Client: A tyrosine on a strand sits beside the mostly helical site on this target, a type II toxin-antitoxin system RelE/ParE family toxin. What does a nanobody need to bind there?

The target sequence: MFDIKYSRQAVKYLKSLDKTLVLRILHKIEKLKEEPIQHDSKTVEGYDEKLFRVRVGDYRILYEVDYKNNLIGIVKIEKRGRAY

The starting nanobody: EVQLVESGGGLVQPGGSLTLSCAASGSFSSSDITAWYRQAPGKKRELVAGIIGATSTGYMDSVKGRFTISRDNAKNSVYLQMNSLRAEDTAVYYCAALKEDHGGYFKRYWGQGTLVTVSS

Computed backbone of the complex, before any changes:
């Protein structure tokens, strides 16, 4: 079972969101402890390290997995833009 | 490391009330996110209620109006007041907190759980 660490930026962003949405996002992230690669996980291009994302509604959660130390790092949470 | 210890579980009759307490080994701040989860036998752990900062709360639909989450920062404690209890509320209840660690990141901490049994 993995341990999960959240960046300060991710928590700050969560605090700006609707409280019900925050709880849904945290619930989705908690699932990563048992299975770091979920059905809806995809890799994110443009990083030296392997970075993944999962989604809750219009939001995506960017995270990295450290299999050596059984750690998941929540890097950022962001709204999938409607473009522009 | 932060430790969370739940208490207040037990056997209660339908329609009864219980107050669950969750004592933290460290203080809560306005940046902390605290929640209660529960897990009934053979089921997945589910969110019951959560609190962000001093006053912002959310509840799952099945407990809304019956359960109240609160936090007392002076006592480093989170509470779940459960009223009008039903058999389907039978579960192990877990306290969880998302708190800043000294390393500049936030971690989610879990208690060991407290059993609530609603039965005549």
């Amino acid at each position: 079972m993995f341990d999960i660490k959240y960046s300060r930026q991710a928590v700050k962003y969560l605090k700006s969101l609707d409280k019900t949405l925050v709880l849904r996002i945290l619930h989705k992230i908690e699932k990563l402890k048992e299975e770091p690669i979920q059905h809806d996980s995809k890799t994110v291009e443009g990083y030296d390290e392997k970075l993944f994302r999962v989604r809750v509604g219009d939001y995506r959660i960017l995270y990295e997995v450290d299999y050596k130390n059984n750690l998941i790092g929540i890097v950022k949470i962001e709204k999938r833009g409607r473009a522009y | 490391e932060v430790q969370l210890v739940e208490s207040g579980g037990g056997l209660v009759q339908p329609g009864g009330s219980l107050t669950l307490s969750c004592a933290a080994s460290g203080s809560f701040s306005s940046s902390d996110i605290t929640a209660w989860y529960r897990q009934a036998p053979g089921k997945k752990r589910e969110l019951v209620a959560g609190i962000i900062g001093a006053t912002s709360t959310g509840y799952m639909d099945s407990v809304k109006g019956r359960f109240t989450i609160s936090r007392d920062n002076a006592k480093n404690s989170v509470y779940l007041q459960m009223n009008s209890l039903r058999a389907e509320d039978t579960a192990v209840y877990y306290c969880a907190a998302l708190k800043e660690d000294h390393g500049g990141y936030f971690k989610r901490y879990w208690g060991q759980g407290t059993l609530v049994t609603v039965s005549s």

Consultant: Every structure and outcome here is a model's prediction, plausible but unconfirmed by measurement. That tyrosine is target Tyr6, and the binder's CDR3 loop lies against it. Numbering is sequential along each chain, not an antibody scheme.

Client: The first round is Phe106→His/Lys107→Leu, in CDR3. Phe106 shares a backbone hydrogen bond with target Tyr6 and rests against Arg8 and Val11; binder Lys107 grazes target Asp3, Ile4 and Lys5.

Consultant: Predicted binding is reduced, with no reliable pose, so the start remains the running best. The more polar histidine may pack less well, but either mutation could be responsible.

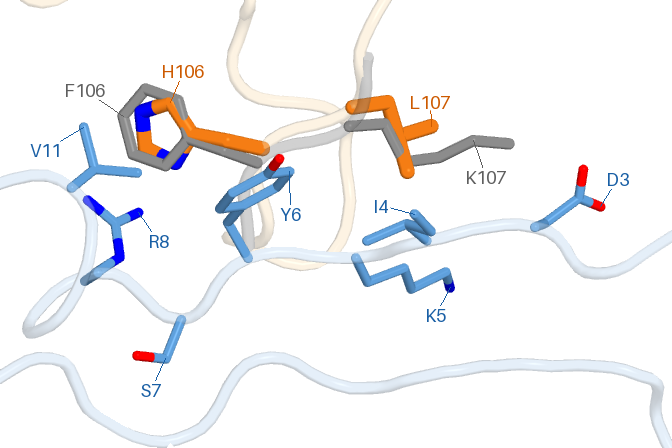
Phe106→His/Lys107→Leu, with old side chains gray, new ones orange, and target residues including Lys5, Tyr6 and Arg8 blue. Here and below, any dashes link polar atoms that lie close in one sampled model; the text counts only contacts that most of the models share.

Client: What about Ser56→Phe/Tyr105→Val? Ser56, in CDR2, contacts target Lys19, and Tyr105 lies against target Lys5.

Consultant: This is less likely to bind, by the model, and is dropped. Its placement is uncertain; valine may cover the lysine less well than a ring does.

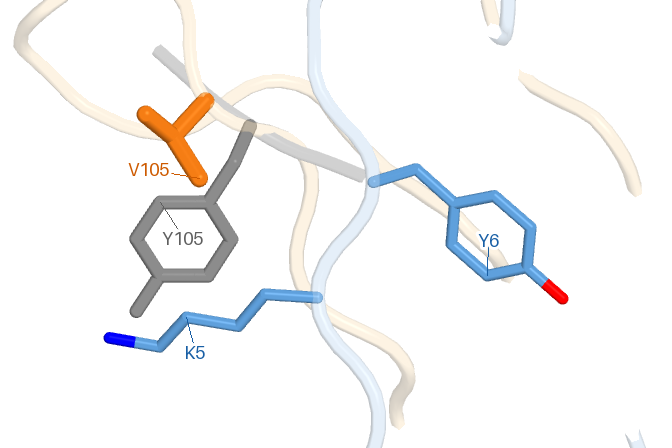
Tyr105→Val beside target Lys5 and Tyr6.

Client: And Lys107→Val alone, where the lysine skims target Asp3, Ile4 and Lys5?

Consultant: The predicted effect is positive, making this the running best. Valine only brushes target Ile4 and Lys5, so contacts explain little. Its branched side chain may favor an extended backbone alongside the target strand.

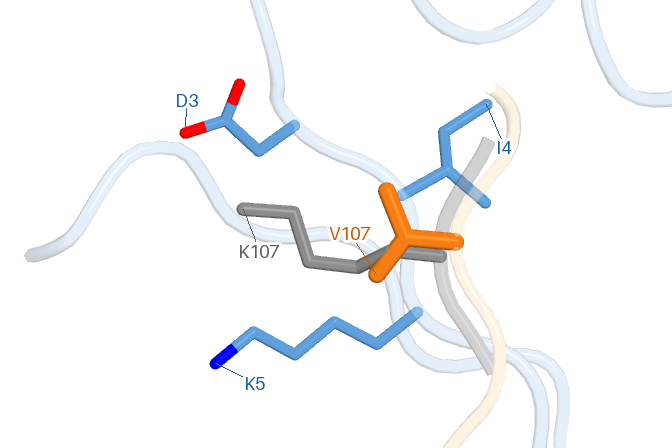
Lys107→Val near target Asp3, Ile4 and Lys5.

Client: Next is Gly103→Pro, at a CDR3 position with no lasting target contact.

Consultant: Predicted binding is reduced, so glycine stays. No dependable pose emerges; proline may restrict this version of the loop unfavorably.

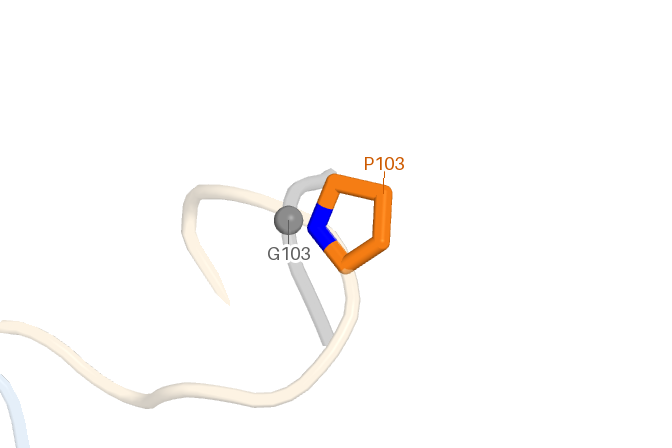
Gly103→Pro, with no target residue close enough to draw.

Client: How does Gly50→Tyr/Phe106→Ile fare? Gly50, in CDR2, just reaches target Leu23, while Phe106 meets target Tyr6, Arg8 and Val11.

Consultant: It is far less likely to bind, by the model, and is discarded. With no trustworthy pose, crowding at position 50 and loss of the ring at 106 are both possible reasons.

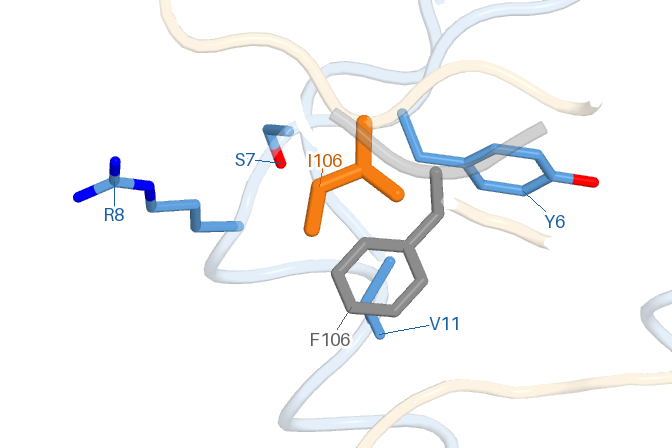
Phe106→Ile beside target Tyr6, Arg8 and Val11.

Client: And Ile33→Thr/Phe106→Leu? Ile33, in CDR1, rests on target Leu26, and Phe106 has the same partners as before.

Consultant: The predicted effect is strongly negative, and neither is kept. The pose is unresolved, though both plausibly weaken hydrophobic packing. Each Phe106 replacement has a companion mutation, so the ring's importance remains an inference.

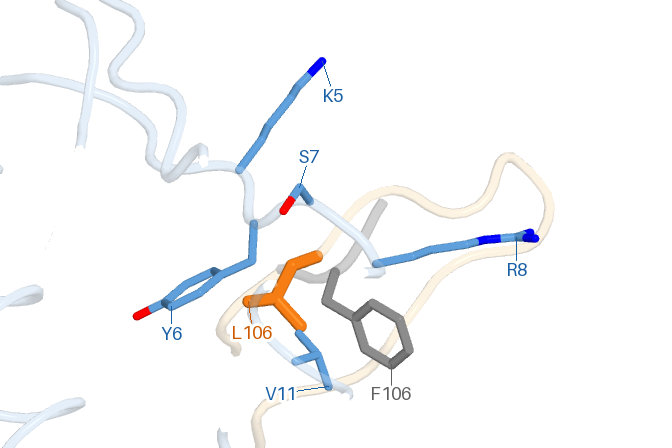
Phe106→Leu laid onto the earlier pose, near target Tyr6, Arg8 and Val11.

Client: Then Gly50→Tyr/Gly58→Leu. Both glycines lightly touch target Leu23, and Gly58 also skims target Lys19 and Thr20.

Consultant: Predicted binding is greatly reduced, so both glycines stay. The model cannot place this variant reliably; large side chains may hold CDR2 away from the helix.

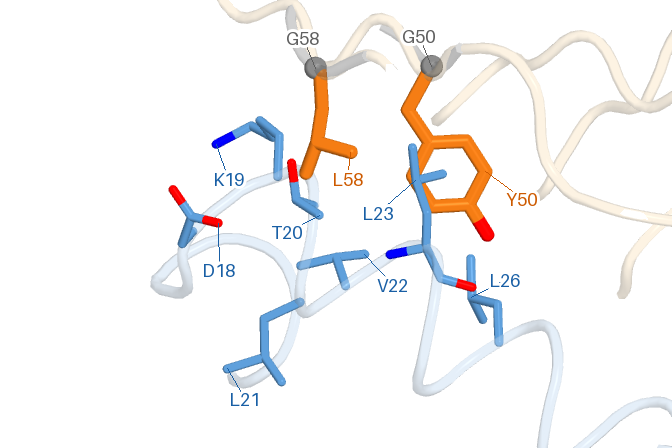
Gly50→Tyr/Gly58→Leu laid onto the earlier pose, near target Lys19, Thr20 and Leu23.

Client: What of Ser56→Leu/Gly104→Lys? Ser56 now only grazes target Lys19, as Gly104 does target Arg8.

Consultant: The pair has a large negative predicted effect and is set aside. No clear pose results. Lysine could be repelled by target Arg8, though leucine may contribute.

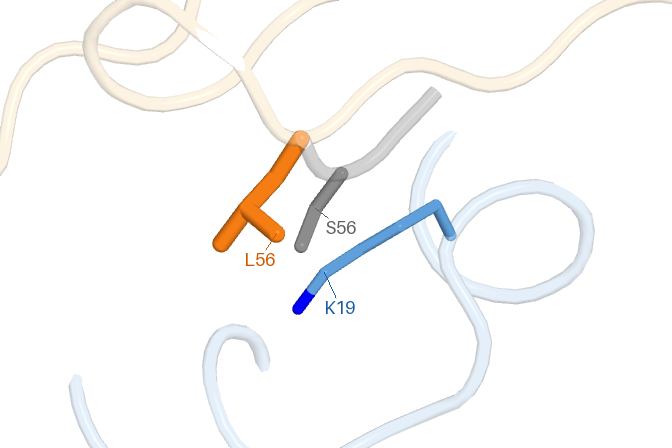
Ser56→Leu beside target Lys19.

Client: Now Gly53→Val/Arg108→Met. Gly53 has no stable target partner, and Arg108 leans on target Leu26.

Consultant: Predicted binding is improved, and both join the running best. Val53 meets target Lys15 and binder Val107 settles against target Lys5, while binder Met108 has no steady contact. Added packing may outweigh a new approach of like charges, binder Arg45 and target Lys33. Neither mutation can take sole credit.

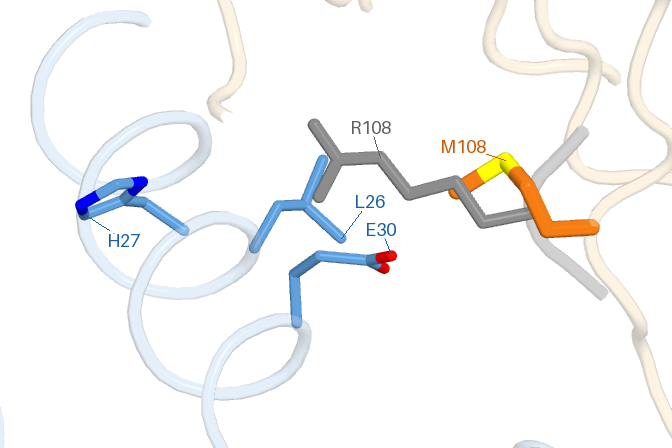
Arg108→Met near target Leu26, His27 and Glu30.

Client: What does Gly104→Glu do, where the glycine brushes target Arg8?

Consultant: Predicted binding is essentially unchanged, so it is not adopted. Glutamate forms no salt bridge there. Binder Ile33 gains contact with target Lys15, perhaps offset as binder Ser30 loses its backbone hydrogen bond to that lysine and binder Val107 its packing against target Lys5.

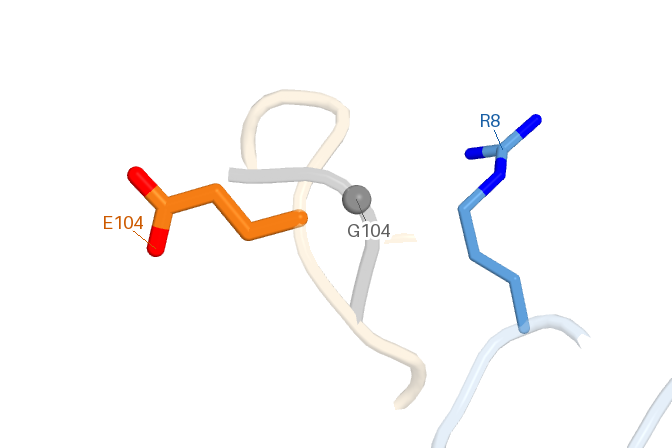
Gly104→Glu near target Arg8.

Client: And Ser56→Glu, at the edge of target Lys19?

Consultant: The predicted effect is about neutral, and serine stays. Glutamate also only skims the lysine, suggesting that a nearby opposite charge is not enough.

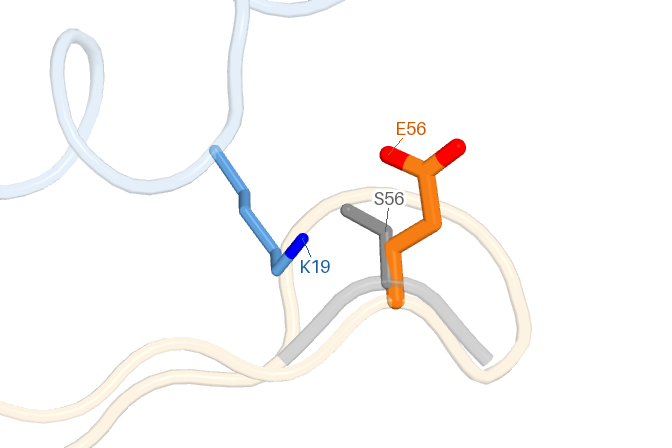
Ser56→Glu near target Lys19.

Client: Next comes Ser31→Asp/His102→Asn/Gly103→Pro. Ser31 has a backbone hydrogen bond to target Lys15; the others have no lasting contact.

Consultant: This is more likely to bind, by the model, and becomes the running best. Asp31 keeps the bond, while Asn102 and Pro103 stay off the target. Binder Ile33 and Leu98 gain packing against target Lys15 and Val11 respectively, and binder Ser30 loses its bond. Proline is unfavorable alone in round four, so its effect may depend on context or be outweighed here.

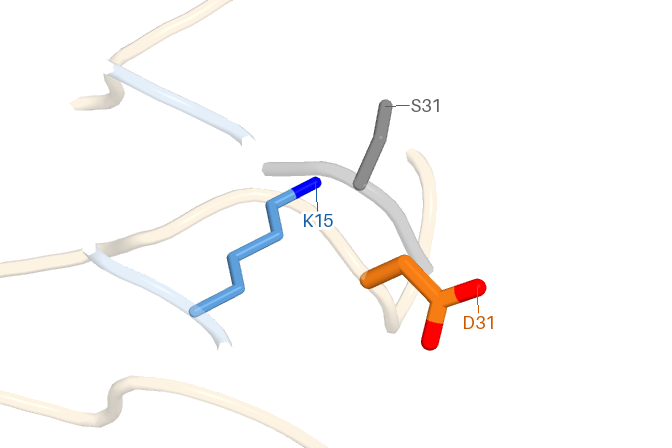
Ser31→Asp beside target Lys15.

Client: How about Asp31→Tyr/Thr57→Trp/Glu100→Asp? Asp31 has that bond, Thr57 grazes target Lys19, and Glu100 forms a salt bridge with target Arg8.

Consultant: The predicted effect is negative, and the running best stands. Asp100 keeps the bridge and Trp57 stays peripheral, but Tyr31 loses target contact. Binder Asp32 picks up target Val11 and a salt bridge to Lys15, binder Ile33 shifts from that lysine to target Leu14, and binder Val107 loosens from target Lys5. The losses apparently outweigh the gains.

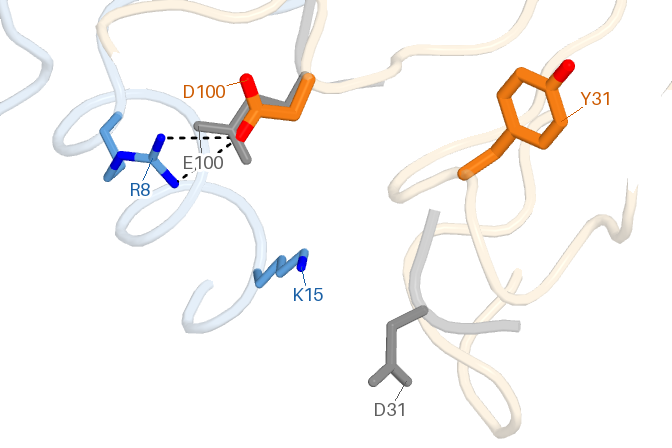
Asp31→Tyr/Glu100→Asp with target Lys15 and Arg8.

Client: And Ile52→Gln/Gly104→Glu? Ile52 sits against target Lys19 and Val22; Gly104 skims target Tyr6, Ser7 and Arg8.

Consultant: Predicted binding is improved, and both carry forward. Gln52 lies against target Lys15 and Lys19, hydrogen bonding to the latter. Binder Asp31 trades its backbone bond for a salt bridge with target Lys15, and binder Ile33 adds target Leu14, though binder Tyr37 and Val53 lose packing. Glu104 remains marginal and is neutral alone in round ten, so glutamine, a polar partner for the lysines, is the likelier cause.

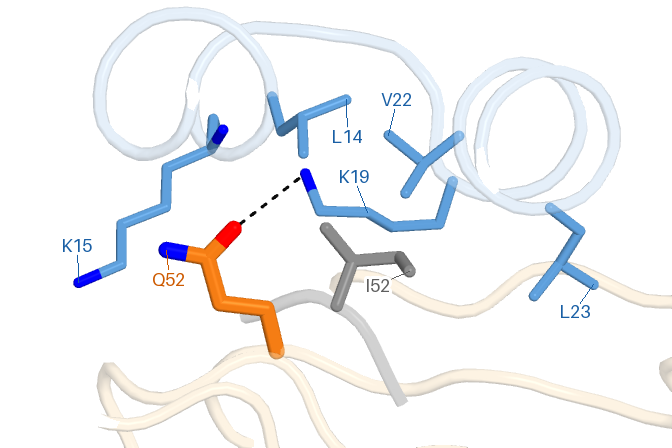
Ile52→Gln among target Lys15, Lys19 and Val22.

Client: What about Asp31→Leu/Leu98→Phe? Asp31 pairs with target Lys15, and Leu98 nestles against target Tyr6 and Val11.

Consultant: By the model, this is much less likely to bind, and it is dropped. No convincing pose remains. Leucine cannot form the salt bridge, and phenylalanine may be too bulky.

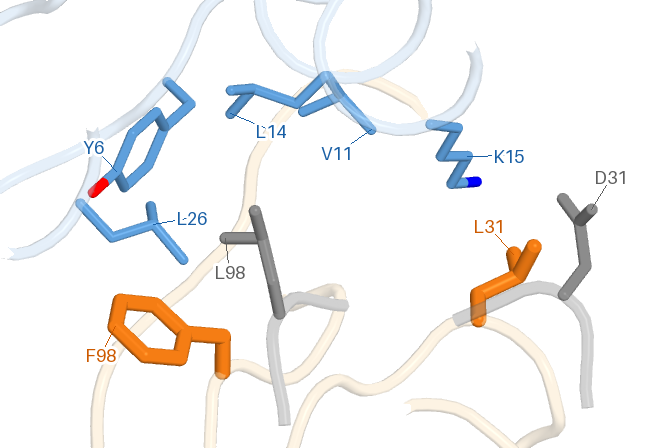
Asp31→Leu/Leu98→Phe near target Tyr6, Val11 and Lys15.

Client: And Ile33→Asn/Gly50→Glu/Glu104→Asp? Ile33 contacts target Leu14, Lys15 and Val22. Gly50 brushes target Leu23, and Glu104 skims target Tyr6 through Arg8.

Consultant: Predicted binding is sharply reduced, and none is retained. The pose is uncertain, but putting polar or charged groups against a hydrophobic surface is probably costly.

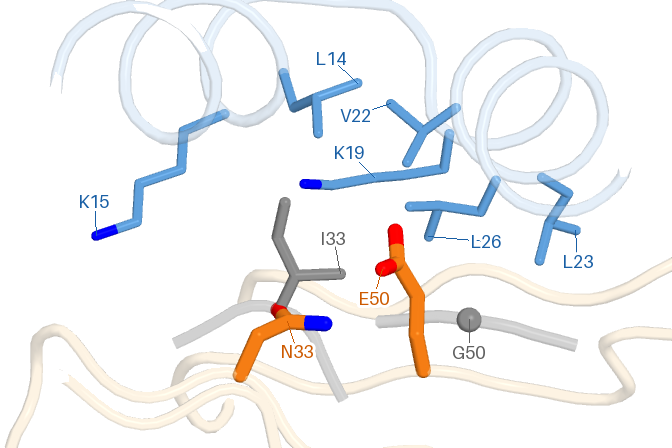
Ile33→Asn/Gly50→Glu near target Leu14, Val22 and Leu23.

Client: Which design is best overall?

Consultant: The one from round fourteen, carrying Ser31→Asp/Ile52→Gln/Gly53→Val/His102→Asn/Gly103→Pro/Gly104→Glu/Lys107→Val/Arg108→Met. Its predicted binding is greatly improved over the start, with a confidently modelled interface.

Its sequence: EVQLVESGGGLVQPGGSLTLSCAASGSFSSDDITAWYRQAPGKKRELVAGIQVATSTGYMDSVKGRFTISRDNAKNSVYLQMNSLRAEDTAVYYCAALKEDNPEYFVMYWGQGTLVTVSS

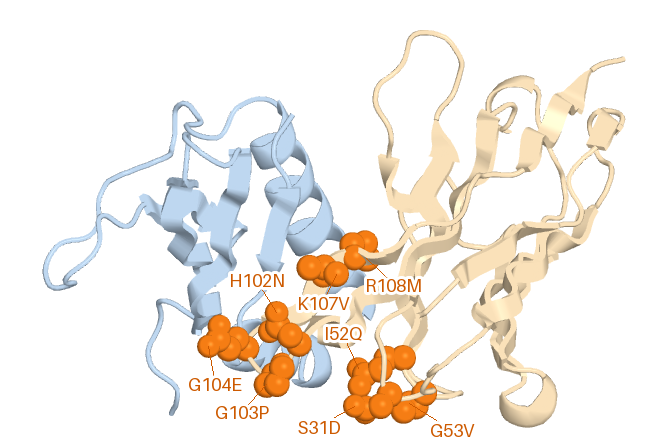
The whole final complex, target pale blue and binder pale orange, with side chains that differ from the start as orange spheres.

Client: So what does this target want from a binder?

Consultant: Around the strand, the predictions favor aromatic Phe106, its backbone bonded to target Tyr6, and aliphatic Leu98 against target Tyr6 and Val11. Binder Tyr105 and Val107 cover target Lys5, and acidic Glu100 pairs with target Arg8.

On the helices, they favor acidic or polar partners for target Lys15 and Lys19, supplied by binder Asp31, Gln52 and Ser56. Hydrophobic binder Ile33, Leu47, Met60 and Met108 cover target Leu14, Val22, Leu23 and Leu26. The binder's framework Lys44 and Arg45 form salt bridges with target Glu34 and Glu30, though no round varies them.

The predictions disfavor enlarging binder Gly50 or Gly58, replacing Phe106, making Ile33 polar, or putting a bulky hydrophobic residue at position 31. Those cautions all come from combined mutations, so each is tentative.